# Tuning a nanobody against a Sphingobium PilZ domain

The target, a PilZ domain-containing protein from Sphingobium: MTQEAPRIAPDMPRQRRETARDLVDFPTSIERGDTRLDVRLIDVSARGFHARCSDARFVRGEAVSVWLPQCGLVQARVMWGLRGCFGAQFMVPIDARTYPDILATLRGPAPANKAQGALPD

The starting binder, a nanobody of 119 residues: QVQLQESGGGLVQAGGSLRLSCAASGITSDNFFWAWYRQTPGKQRERIAIIYLGGITEYVDSVKGRFTISRDDAKNTMYLQMNSLIPEDTAVYYCNLVIYGDDWAEEFWGRGTQVTVSS

A model of the two together, with the target as the first chain:
């Protein structure tokens, strides 16, 4: 252990709990209350995601649902919001066995939105 | 602690080109993205280009095909190549940096650099 002297106790202000993130570029939608908003996922993990949106602002603590392949609408909570982007955590983490398939779809060819009227449910 | 320094603004004739740079010091995380904003008097500041980790970019329609945003992470520097400039591009251009993690984000701004396109 060649690190600097350990800094324990309640004042560990630099402790890193960052989830490993997978970069994506996936257009999808968010539901907030009765409003549907178009967003683009910029990274994901089994625990959450970061997204950009051009017109909306989100505040910490808001509940949203994001549409994900295979899962449909997945409930999440906004953890931070800035102009045009936000980060959120899933209420229930995505199952580790299912996550790789979801990620592969998020990174695959453009989604098959053959017609705008063919929305999932 | 994070500081942004813009350069490359100035006066240019219509049809000309400029390259803006923004250098950052004090970045302590690998998770960040950059944007260029511009503002004309009497209007709200407009985000015109953004570049994410992994190099994905977006532009507003008014600059698509003429402006190119890029980043050099080894130098912690962002660029905006502006070609085919028109008088409507005259504005103060601001560097914007967002550093983020799972449950936090911080936003930083440069002081702005004036670009003036003469007809």

The site is a set of target strands carrying nonpolar I42, M79, W80, L82 and C85 alongside polar D43, H50 and R52. Nearby loops add E18, R21, L23, R47 and R60. Numbering is sequential along each chain and follows no antibody scheme.

Structures and outcomes alike are computed, not measured, with each effect judged by comparing predicted interfaces. Every trial modifies the current lead, which is initially the starting binder.

## 1. I56Y

The binder's I56, in CDR2, rests against target D25. Is I56Y predicted to bind less or more avidly than the current lead?

About equally, so the lead stays. The binder shifts, but tyrosine still lies against D25, and its ring finds no additional partner.

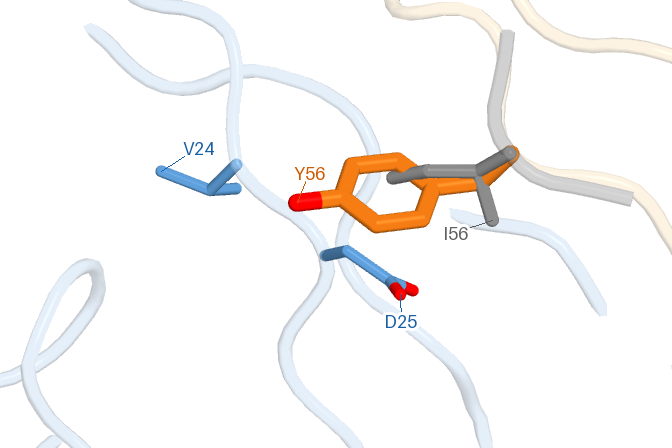
I56Y near target V24 and D25, with the old side chain gray, the new one orange and target residues blue. Throughout, dashed lines are the polar contacts of just the one model drawn; the text counts only contacts that most of the models share.

## 2. W104Y

In CDR3, W104 hydrogen-bonds to target E18. Does W104Y come out better, worse or tied in the prediction?

Tied, and it is not kept. In a shifted pose, tyrosine retains the E18 bond and adds a backbone hydrogen bond to target W80. Either aromatic hydrogen-bond donor seems adequate.

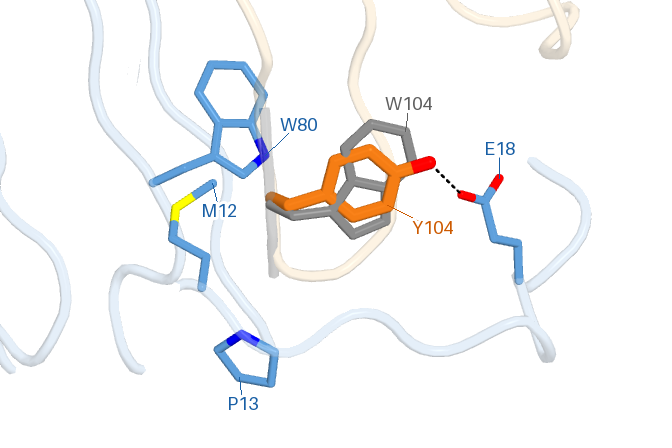
W104Y with target M12, P13, E18 and W80, the old binder laid onto the new pose.

## 3. G54V

G54 of CDR2 only grazes target L23. Is G54V likely to harm predicted binding?

No, it is likely neutral, and glycine stays. Valine settles against L23 as the binder moves, but this small nonpolar contact brings no evident gain.

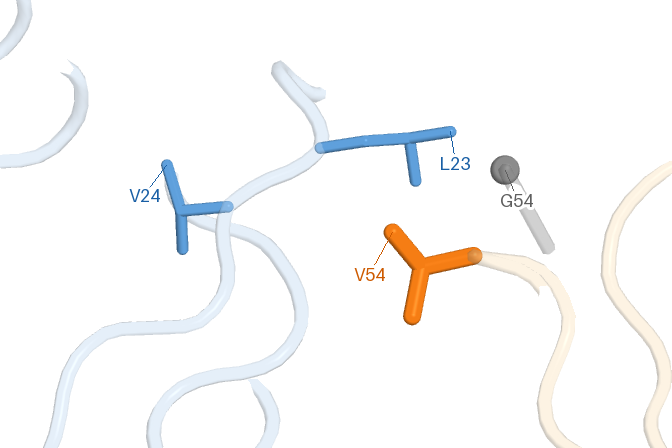
G54V beside target L23 and V24.

## 4. D103P

D103 in CDR3 lies against target M79 and makes a backbone hydrogen bond to target R60. Does D103P weaken or strengthen the modelled association?

It weakens it. Proline keeps the R60 bond but leaves M79. The pose changes, and binder D102 loses its hydrogen bonds to target T19 while gaining one to Q89. Proline's rigid backbone may force the loop into a less suitable shape.

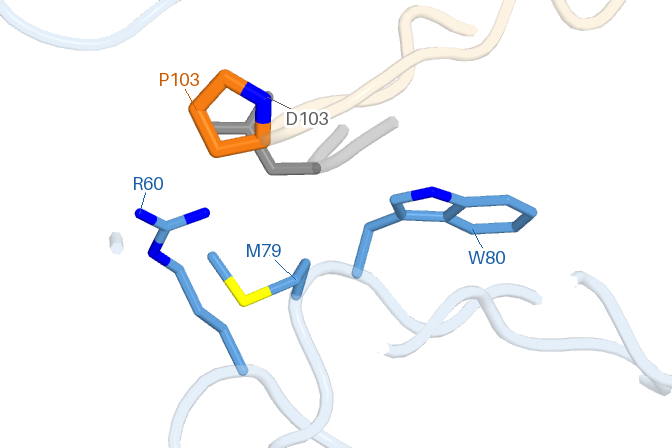
D103P with target R60, M79 and W80.

## 5. Y100W

Y100 in CDR3 hydrogen-bonds to target D43 and sits against H50 and W80. Would Y100W be predicted a stronger binder than the current lead, or a weaker one?

A weaker one. Tryptophan keeps all these partners, so the contacts do not explain the loss. Its larger ring may simply fit less well.

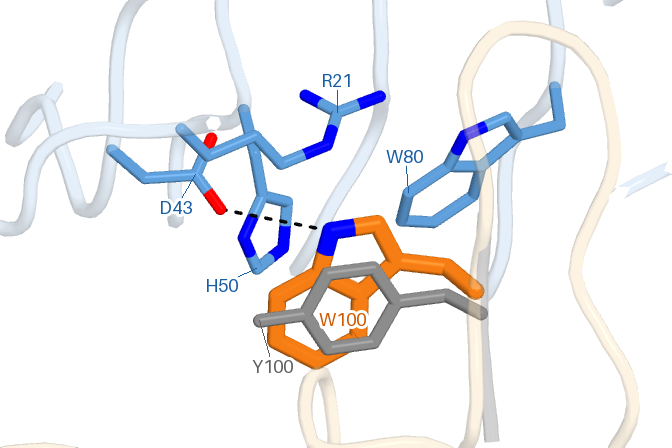
Y100W among target R21, D43, H50 and W80.

## 6. I56L/Y100R/D102S

I56 touches target D25, and Y100 engages D43, H50 and W80. CDR3's D102 forms a salt bridge with target R21 and hydrogen bonds with T19 and, through its backbone, E18. Is I56L/Y100R/D102S expected to bind less or more avidly?

Less avidly. In the shifted pose, L56 still touches D25, and R100 pairs with D43 but approaches the positive R21. S102 merely rests on T19. Repulsion and lost polar bonds are both plausible causes, though this trial cannot separate them.

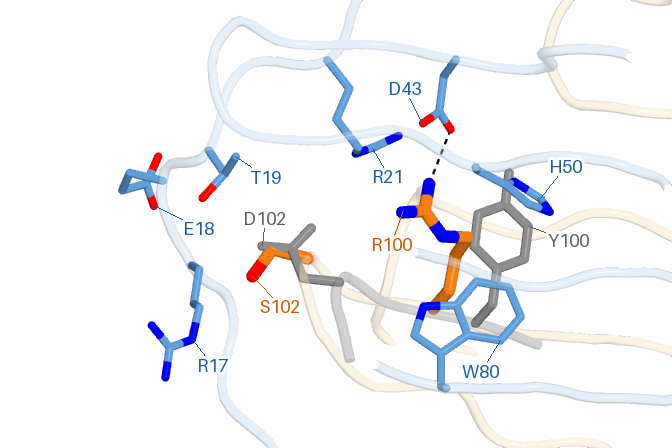
D102S and Y100R with target R17, E18, T19, R21, D43, H50 and W80.

## 7. F33K

F33, in CDR1, leans on target C85. Is the prediction for F33K better, worse or a tie?

Worse. Lysine keeps the C85 contact and hydrogen-bonds to target H50, but the pose shifts and binder D103 comes near the like-charged target E18. A positive charge may be unwelcome on this arginine-rich face.

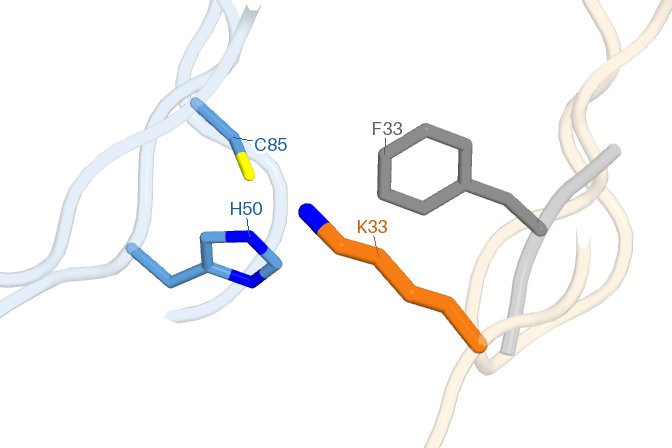
F33K beside target H50 and C85.

## 8. F33L/Y52F/G101L

F33 touches target C85, CDR2's Y52 lies against target I42 and R52, and CDR3's G101 makes backbone hydrogen bonds to target H50 and W80. Is F33L/Y52F/G101L likely to harm modelled binding?

Yes, it is likely harmful. The binder moves, and L33 leaves C85, only brushing I42. F52 keeps its partners, while L101 keeps the backbone bonds and reaches target E18. Poorer packing at 33 or crowding at 101 could be responsible, but neither is isolated.

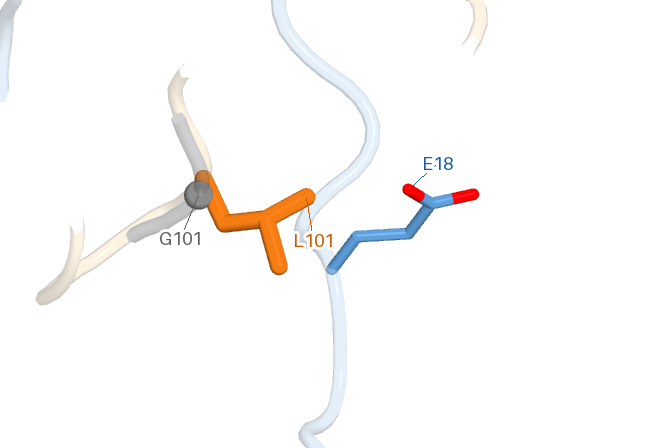
G101L next to target E18.

## 9. L53R

L53 in CDR2 rests on target L23. Does L53R weaken or strengthen the predicted association?

It strengthens it, and this variant becomes the current lead. Arginine still lies along L23, and adds a salt bridge to target D43 and a hydrogen bond to the backbone of R21. As the pose adjusts, Y100 gains a hydrogen bond to target H50, while D102 loses some contact with E18 and T19. Arginine probably suits the spot because its stem replaces leucine's packing while its tip reaches polar partners.

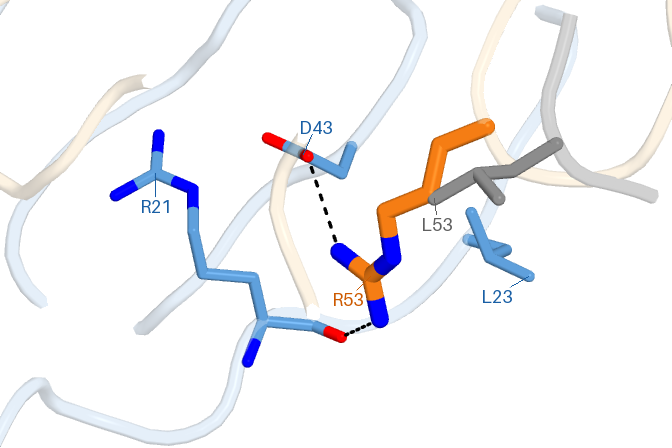
L53R with target R21, L23 and D43.

## 10. R53K/D102Y/E106Q

The binder's R53 engages target R21, L23 and D43. In CDR3, D102 and E106 form salt bridges with target R21 and R7, respectively. Which better describes R53K/D102Y/E106Q in the prediction, a stronger binder or a weaker one?

A weaker one. K53 keeps only L23, and Q106 hardly reaches R7. Y102 spreads across target E18, T19, R21, S45 and R47 and hydrogen-bonds to S45. That packing apparently cannot offset the combined loss of charge pairs, though no single mutation can be blamed.

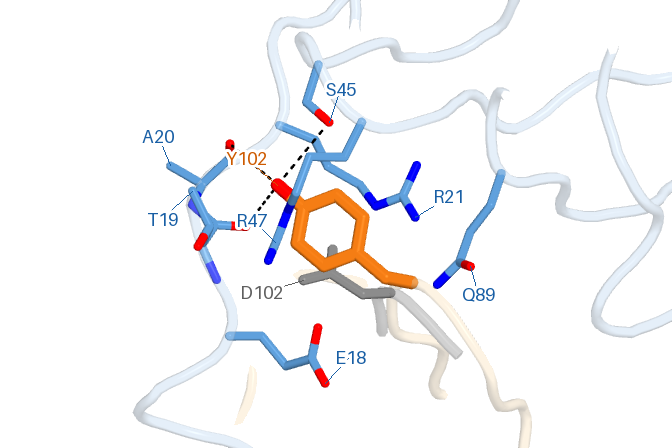
D102Y among target E18, T19, A20, R21, S45, R47 and Q89.

## 11. Y100I

Y100 now hydrogen-bonds to target D43 and H50 and lies against H50 and W80. Should Y100I bind less or more avidly, by the prediction?

Less avidly. Isoleucine has no polar tip and touches only W80. The pose shifts, breaking the salt bridges of binder R53 and D102, which suggests that tyrosine also helps hold its neighbors in place.

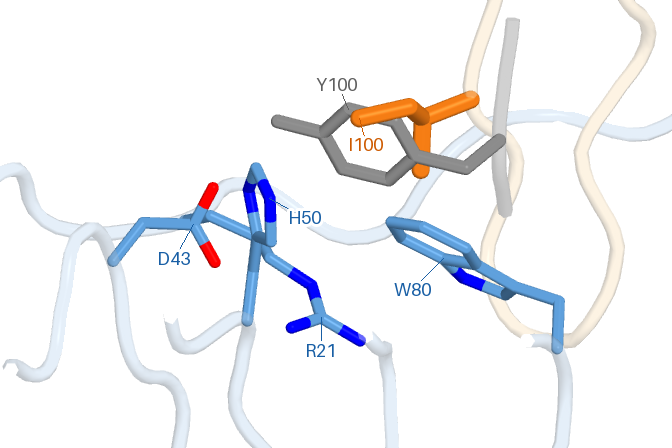
Y100I with target R21, D43, H50 and W80.

## 12. A105G

A105 in CDR3 sets its methyl group against target W80. Is A105G predicted to be better, worse or tied?

Worse. Glycine only skims W80 and L82. The binder shifts, and R53 loses its bridge to target D43, although D102 regains T19. This nonpolar patch seems to need a side chain over it, and glycine may also loosen the loop.

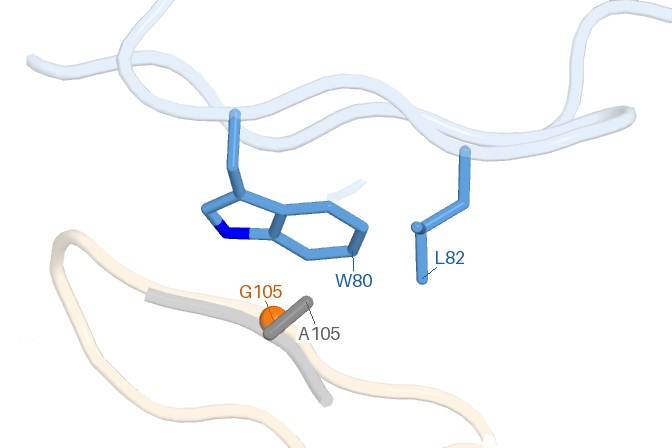
A105G beside target W80 and L82.

## 13. D103N

D103 still touches target M79 and bonds through its backbone to R60. Is D103N expected to harm binding?

No, it is predicted to be neutral, and the lead is unchanged. Asparagine keeps both contacts, so the charge appears dispensable. Elsewhere, R53 loses its polar bonds while D102 gains contact with target E18 and T19, changes that may offset each other.

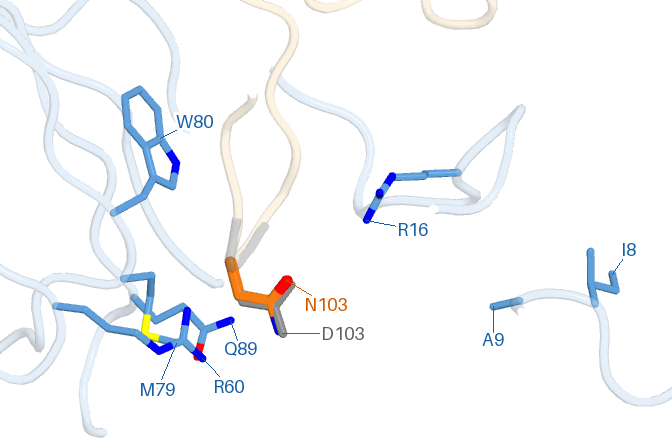
D103N with target I8, A9, R16, R60, M79, W80 and Q89.

## 14. Y100R

Y100 sits against target H50 and W80, bonding to D43 and H50. Does Y100R on its own weaken or strengthen the computed association?

It weakens it. Arginine keeps the H50 and W80 contacts and forms a salt bridge with D43, but presses against the positive target R21. The pose shifts, and binder R53 loses its own bridge to D43. The new charge pair thus seems to displace an existing one while adding repulsion.

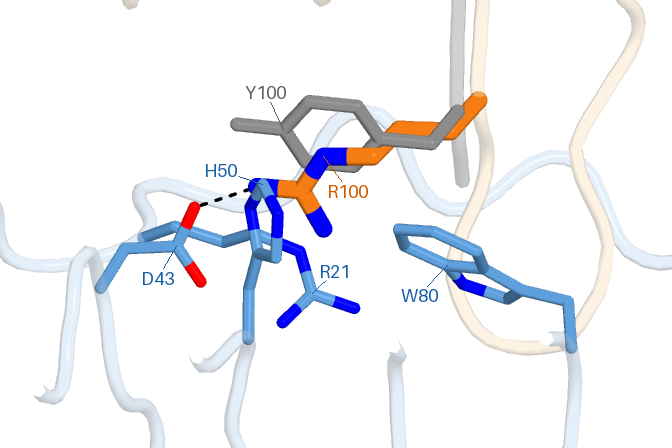
Y100R among target R21, D43, H50 and W80.

## 15. F33D

In the current lead, F33 lies against target H50 and C85. Is F33D a stronger or a weaker binder in the prediction?

Neither; it comes out about equal, and phenylalanine stays. Aspartate trades the packing for a hydrogen bond to H50, while binder Y52 gains one to the backbone of target G84. The ring is apparently replaceable, and comparison with F33K, though on an earlier lead, suggests that negative charge is better tolerated here than positive.

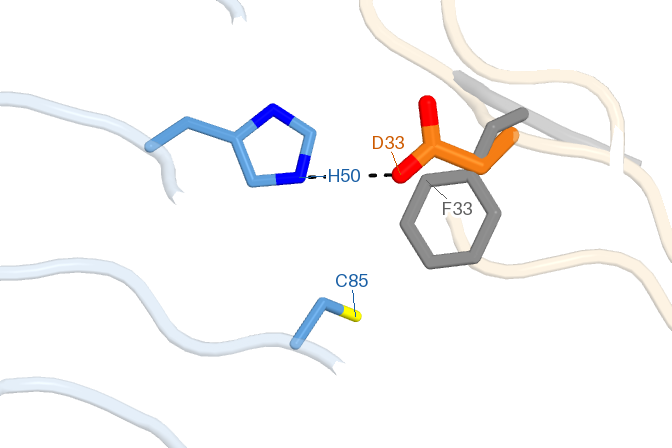
F33D beside target H50 and C85.

## 16. I56Y

I56 still rests on target D25, but the lead now carries arginine at 53. Is I56Y predicted to bind less or more avidly in this setting?

More avidly, and it joins L53R in the current lead. This time tyrosine lies against target R52, which binder E58 stops packing against. Binder N31 gains contact with target R21, and F33 with W80 and L82. An aromatic ring pairs well with arginine's flat, charged end. The same mutation tied in trial 1, so the pose adopted after L53R probably brings this partner within reach.

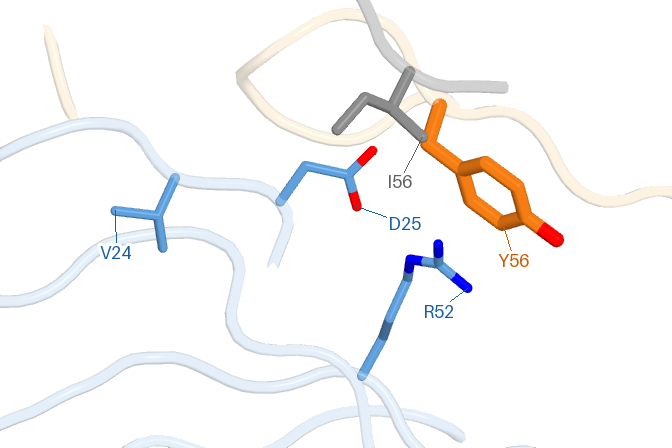
I56Y with target V24, D25 and R52.

## 17. D102M

D102 now forms salt bridges with target R21 and R47, but sits close to the negative E18. Does the prediction make D102M better, worse or a tie?

A tie, so aspartate stays. Methionine keeps a backbone hydrogen bond to E18 and lies against target R47 and Q89. That packing, plus relief from E18's repulsion, may make up for the lost salt bridges.

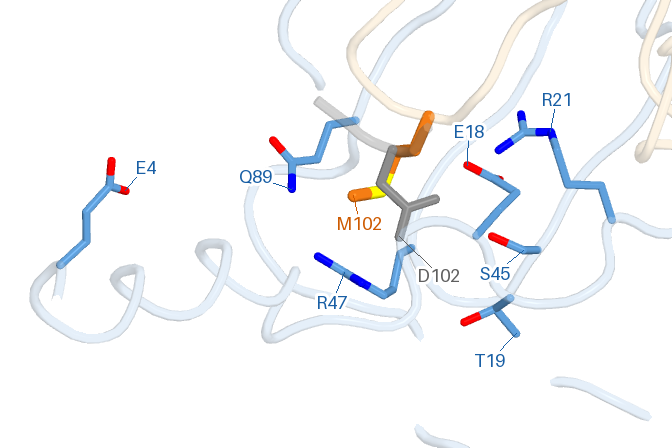
D102M among target E4, E18, T19, R21, S45, R47 and Q89.

## 18. N31T/V98I/A105L

N31 in CDR1 touches target R21, while V98 and A105 in CDR3 touch target L82 and W80, respectively. Is N31T/V98I/A105L likely to harm predicted binding?

No, it is likely beneficial, and it becomes the current lead. T31 and I98 keep their partners, while L105 covers both W80 and L82; F33 loses its W80 contact. Fuller coverage of this nonpolar patch is a plausible reason and agrees with A105G, but the credit belongs to the mutations as a group.

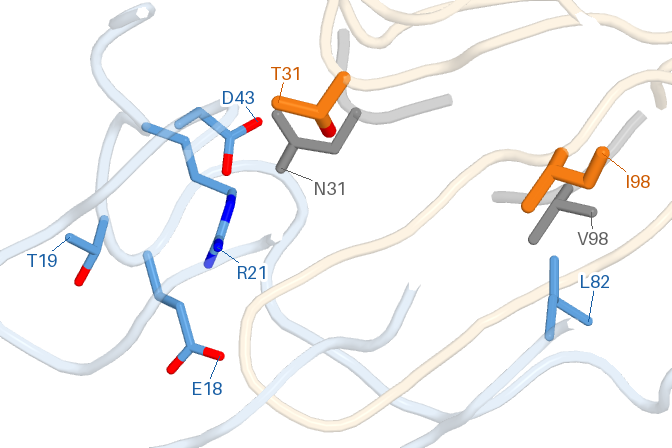
N31T and V98I with target E18, T19, R21, D43 and L82.

## What this target wants from a binder

The best design overall carries N31T/L53R/I56Y/V98I/A105L. It is predicted to bind far better than the starting nanobody, with a confidently modelled interface.

Its sequence: QVQLQESGGGLVQAGGSLRLSCAASGITSDTFFWAWYRQTPGKQRERIAIIYRGGYTEYVDSVKGRFTISRDDAKNTMYLQMNSLIPEDTAVYYCNLIIYGDDWLEEFWGRGTQVTVSS

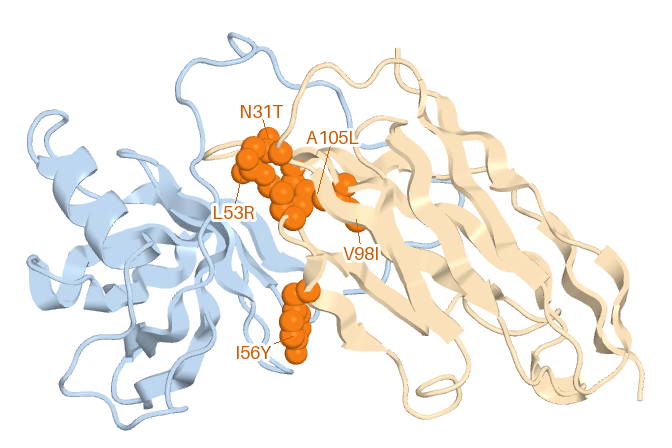
The whole final complex, with the target pale blue, the binder pale orange and side chains that differ from the start as orange spheres.

The predictions favor tyrosine at binder position 100, bonding to target D43 and H50 and resting on W80; tryptophan, isoleucine and arginine all fare worse. They favor arginine at 53, spanning target L23, D43 and the R21 backbone. With that arginine present, they favor tyrosine at 56, which joins binder Y52 against target R52.

Target W80 and L82 appear to want nonpolar cover, supplied by binder I98 and L105, although those residues were tested only together and with T31. Other positions are more forgiving: the predictions accept aspartate at 33, valine at 54, methionine at 102, asparagine at 103 and tyrosine at 104, each without gain.

They disfavor positive charge at 33 or 100, proline at 103 and glycine at 105. On this target, a new hydrogen bond or salt bridge is no guarantee of a better prediction, especially when it brings like charges together or displaces an existing pair.